A helical minibinder for the HIT domain of Drosophila NitFhit

A surface that mixes hydrophobic side chains with charges and exposed backbone poses a problem for any partner, which must cover the greasy parts while leaving the polar groups satisfied. One such site lies on the HIT domain of NitFhit, the nitrilase and fragile histidine triad fusion protein of Drosophila melanogaster.

The target sequence is: DRPFATNIVDKRTIFYESEHCFAFTNLRCVVKGHVLVSTKRVTPRLCGLDCAEMADMFTTVCLVQRLLEKIYQTTSATVTVQDGAQAGQTVPHVHFHIMPRRLGDFGH

The starting binder, 66 residues long, is: SREERIKKRQIDFAFALIKLILIQLGFEGEAKSKKISKKIKKMLKSMSLDQLHKLVRKLFDYLENN

Predicted complex (target, then binder):
């Protein structure tokens, strides 16, 4: 299992790990294939990542996004970070949402 | 329960991974077959969460390398 701020990510949801990040399936999906990529280090804000973490994070996000687009048969994805409580961050730990997208998936 | 929700997510993800791999291997008809899809889902539902975890990691690793 991995820490996720004061929570625990069940290791059985983790499908990929890099040097500084891990990718896991989301329990509260917006769309099919909605997954998360989080830093291994517990840190609340995006700008608190060091350069090695930032590079590894975006490499991992791009790898996961490209594979999800293939898996869910689409050529588009939403990649978002809610950075800070007022932006809707409910777990104070840097994580990216990756959502493969297609026309009509939530009405737009 | 939380474990049941995790298992449902892992079954759905494994199913999607298997279908893509079937397509890549030239089994597109089988990947779209309702009969085969039902068999795959039944197999996945019979697995423990630990078994599903290991399977999902192997399937994703395969896709990363192929």
């Amino acid at each position: 299992d991995r820490p996720f701020a004061t929570n625990i990510v069940d290791k059985r949801t983790i499908f990929y790990e890099s040097e500084h990040c891990f990718a896991f399936t989301n329990l509260r999906c917006v769309v099919k294939g909605h997954v998360l990529v989080s830093t291994k280090r517990v840190t609340p804000r995006l700008c608190g990542l060091d350069c090695a973490e930032m590079a590894d994070m975006f490499t991992t996000v791009c790898l996961v996004q490209r594979l999800l687009e293939k898996i869910y048969q689409t050529t588009s994805a939403t990649v978002t970070v809610q950075d800070g409580a007022q932006a809707g961050q409910t777990v104070p730990h840097v994580h990216f949402h990756i959502m493969p997208r297609r026309l009509g998936d939530f009405g737009h | 329960s939380r474990e049941e929700r995790i298992k449902k997510r892992q079954i759905d993800f494994a199913f999607a991974l298997i279908k893509l791999i079937l397509i890549q291997l030239g089994f597109e008809g089988e990947a779209k077959s309702k009969k085969i899809s039902k068999k795959i889902k039944k197999m996945l539902k019979s697995m423990s969460l630990d078994q599903l975890h290991k399977l999902v990691r192997k399937l994703f690793d395969y896709l990363e390398n192929n």

The binder meets the site with helices 1 and 4. Each design applies one or two swaps to the running best. All structures and binding effects here are computed, and would need confirming by experiment.

The first design makes the swap E64A in helix 4, where the glutamate lies against target Y16 and L63. The sequence containing it is predicted to bind about as tightly as the start, which remains the running best. Alanine keeps only the contact with target L63, so the longer side chain seems to add little.

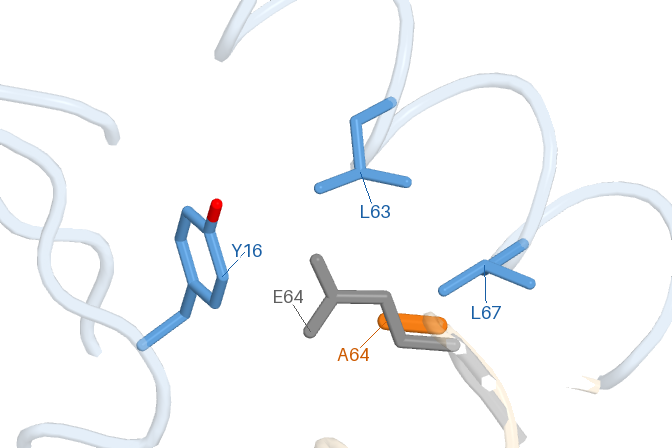
E64A beside target Y16, L63 and L67, with the old side chain gray, the new one orange and target residues blue. Each close-up shows one of several predicted models, with close polar atoms joined by dashes; a bond that most other predictions lack is treated as absent in the text.

L49E replaces a helix 4 leucine that rests on target R12. Carrying it, the modelled complex appears far less stable than the running best. The glutamate still touches R12 but forms no salt bridge, and binder Q10 loses its hydrogen bond to target T25. Leucine may suit the arginine's hydrocarbon stem better than a carboxylate does.

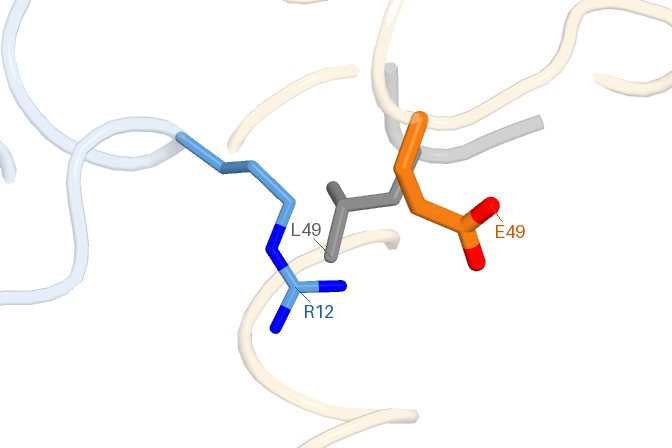
L49E beside target R12.

I23R changes a helix 1 isoleucine that only grazes target Q73. With it applied, predicted binding is slightly enhanced, and this becomes the running best. The arginine lies against Q73 and hydrogen bonds to the backbone of target K70 and I71. Its reach probably lets it satisfy carbonyls at the end of that target helix.

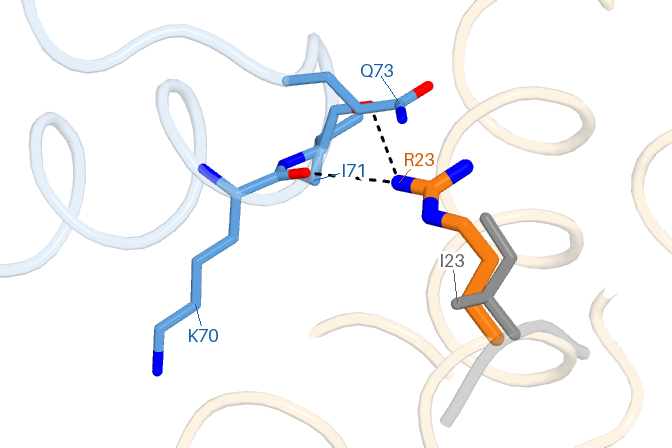
I23R with target K70, I71 and Q73.

E64K reverses the charge of the glutamate next to target Y16 and L63. Computed affinity turns out essentially unchanged, and the swap is not kept. Lysine touches both residues, suggesting that charge matters as little here as length.

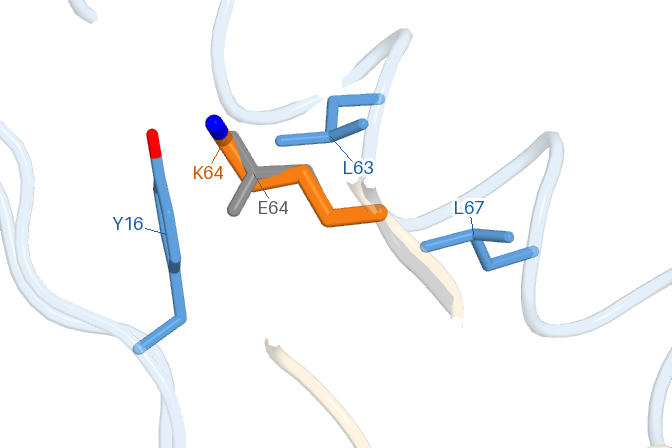
E64K with target Y16, L63 and L67.

L49D+D50Y alters the leucine on target R12 and a neighbouring aspartate that just brushes the same arginine. The predicted interface is likely worse than that of the running best. Binder D49 forms a salt bridge with R12, while Y50 finds no lasting contact. The effects cannot be separated, but both designs with an acid at position 49 fare poorly.

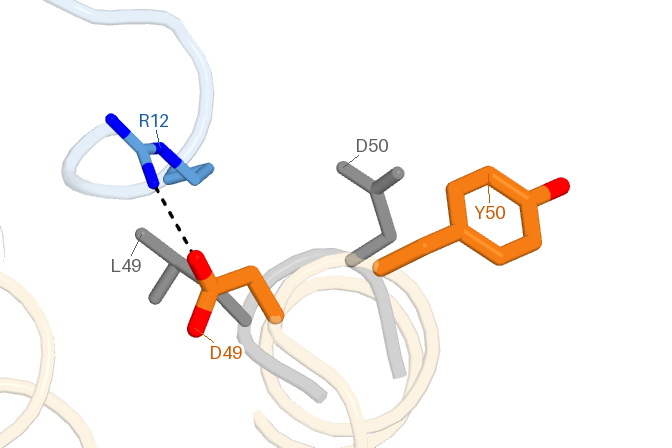
L49D+D50Y beside target R12.

L17F+L20V changes two helix 1 leucines, the first touching target I71 and the second K70 and I71. The pair is predicted to bind more loosely than the running best. Both new side chains keep those partners, but binder R23 loses its backbone hydrogen bonds, which may account for the decline.

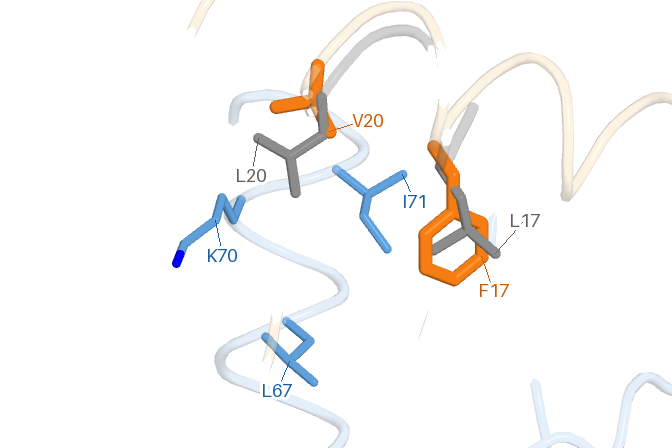
L17F+L20V with target L67, K70 and I71.

Q10S shortens a helix 1 glutamine that hydrogen bonds to target T25 and the backbone of R12. The sequence containing it is expected to bind more loosely. Serine makes only glancing contact with R12, and is apparently too short to bridge the two sites.

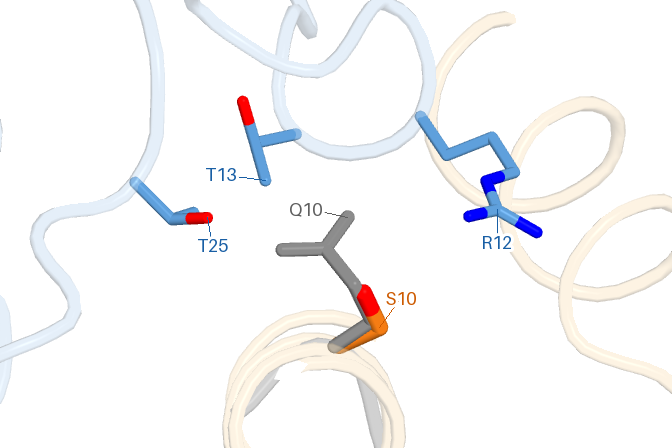
Q10S with target R12, T13 and T25.

L17Q+L25N replaces the leucine on target I71 and another helix 1 leucine with no steady target contact. Carrying both, the modelled complex appears more stable and becomes the running best. Q17 still touches I71, and N25 stays off the interface. Binder F13, F60 and L63 gain contacts with target Y72, V64 and I71, respectively. The helices may settle better, though neither swap can be credited alone.

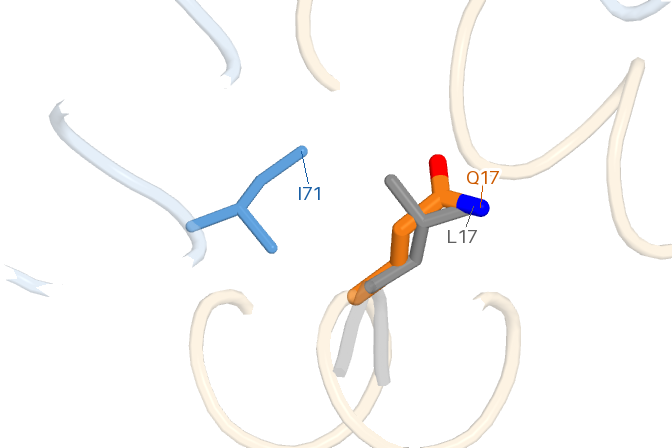
L17Q beside target I71.

H53W enlarges a helix 4 histidine that touches target K11 and R12 and hydrogen bonds to the backbone of K11 and I14. With it applied, predicted binding is maintained, and histidine stays. Tryptophan makes the same contacts, plausibly because it too offers a flat ring with an NH donor.

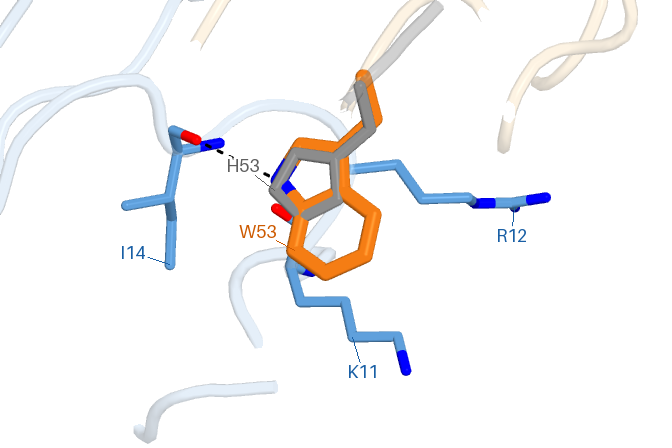
H53W with target K11, R12 and I14.

L20W+H53Q changes that histidine along with the leucine on target K70 and I71. Computed affinity turns out lower. Binder Q53 keeps the backbone bonds but no longer packs against K11, and W20 keeps the leucine's partners while binder R23 loses its bond to K70. Either crowding at position 20 or loss of the ring at 53 could be responsible.

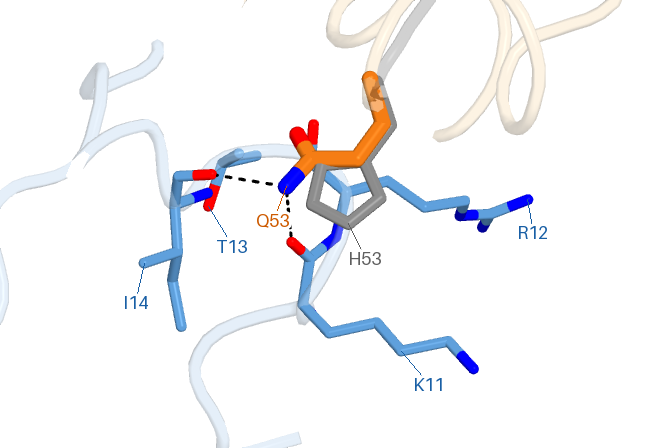
H53Q with target K11, R12, T13 and I14.

L63T replaces the binder's helix 4 leucine that lies against target I71. The predicted interface is likely on a par with the running best, which stands. Threonine scarcely reaches target L67, but binder F60 picks up target L63 and I71, perhaps compensating.

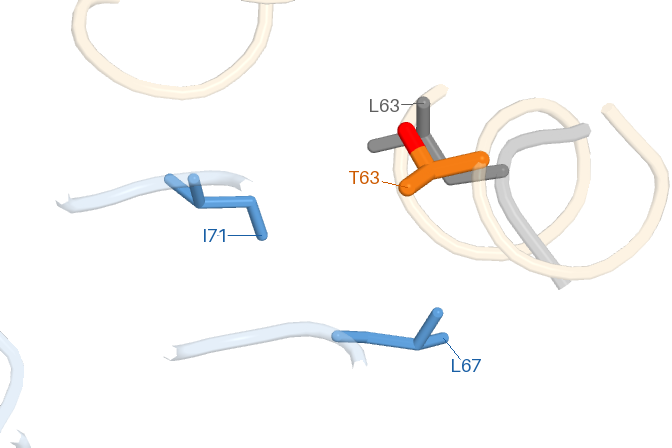
Binder swap L63T with target L67 and I71.

L20A trims the leucine that contacts target K70 and I71. It is predicted to bind slightly more tightly and is carried forward. Alanine touches only I71, which binder F13 and F60 now also reach, and binder Q24 hydrogen bonds to K70. A methyl group may allow a closer approach than leucine, valine or tryptophan, although the last two appear only in paired swaps.

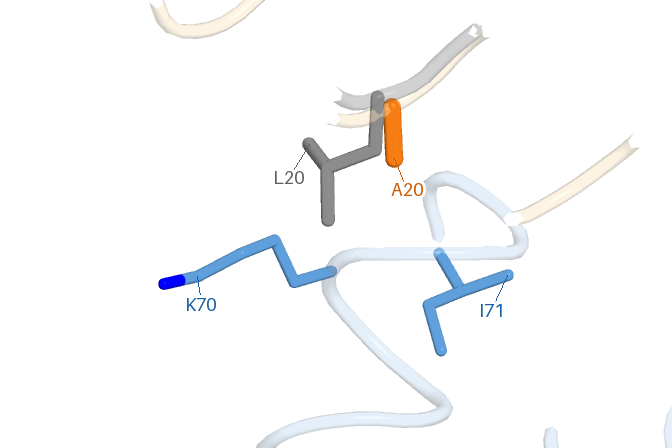
L20A with target K70 and I71.

R9E reverses the charge of a helix 1 arginine that touches target T25 and C29 and hydrogen bonds to the backbone of N26 and H34. The sequence containing it is predicted to bind about as tightly, and arginine stays. Glutamate retains only T25, and the contacts do not explain why the losses cost so little.

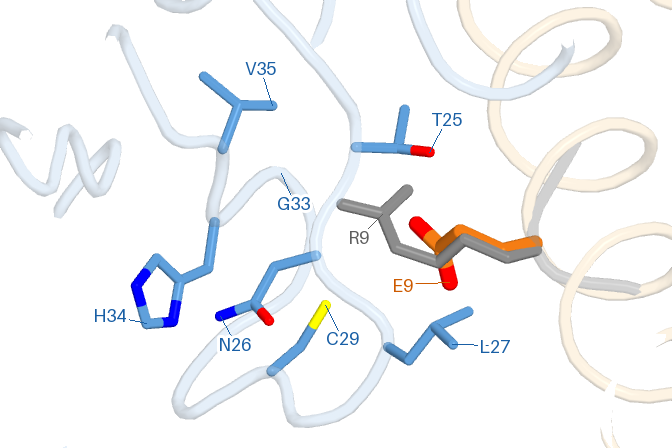
R9E with target T25, N26, C29, H34 and their neighbours.

Q17L restores leucine in place of the glutamine on target I71. Carrying it, the modelled complex appears as stable as the running best, so glutamine remains. Leucine touches I71 too. This hints that the earlier paired gain owes more to L25N, though position 20 has changed in between.

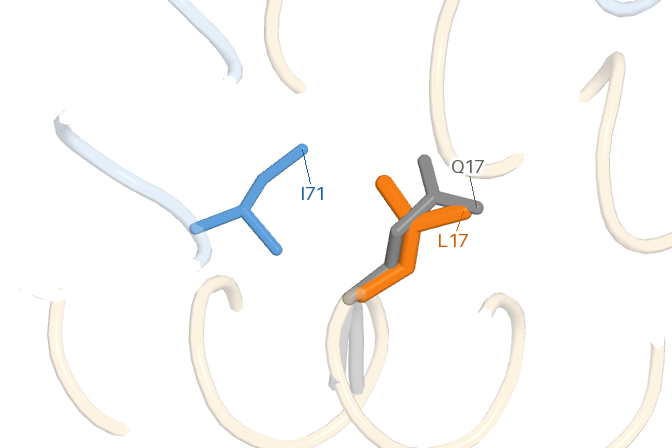
Q17L beside target I71.

The best design overall carries L17Q+L20A+I23R+L25N. Its interface is modelled with confidence, and it is predicted to bind far better than the start.

Its sequence is: SREERIKKRQIDFAFAQIKAILRQNGFEGEAKSKKISKKIKKMLKSMSLDQLHKLVRKLFDYLENN

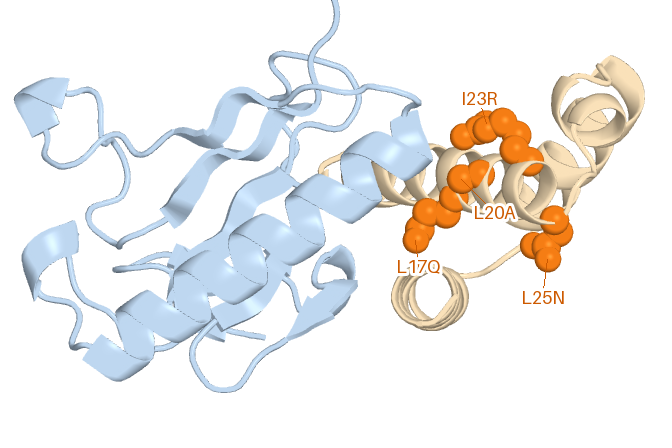
The final complex, with the target pale blue, the binder pale orange and the side chains of L17Q+L20A+I23R+L25N as orange spheres.

The predictions favor a binder that surrounds a hydrophobic centre with hydrogen bonds to the target's backbone. In the models, binder F13 and F60 form that centre, together covering target F15, Y16, V64, L67, L68, I71 and Y72, though neither is tested by a swap. Around them, the favored binder residues are a long polar glutamine at 10, a small alanine at 20, an arginine at 23 that reaches the target backbone, a leucine at 49 against target R12, and possibly asparagine at 25.

Binder position 53 accepts histidine or tryptophan, 17 accepts glutamine or leucine, and 9, 63 and 64 tolerate the swaps tried. The predictions argue against shortening Q10 and, less certainly, against aromatic bulk at 17 or 20. They weigh most heavily against an acid at 49, however inviting the nearby arginine looks.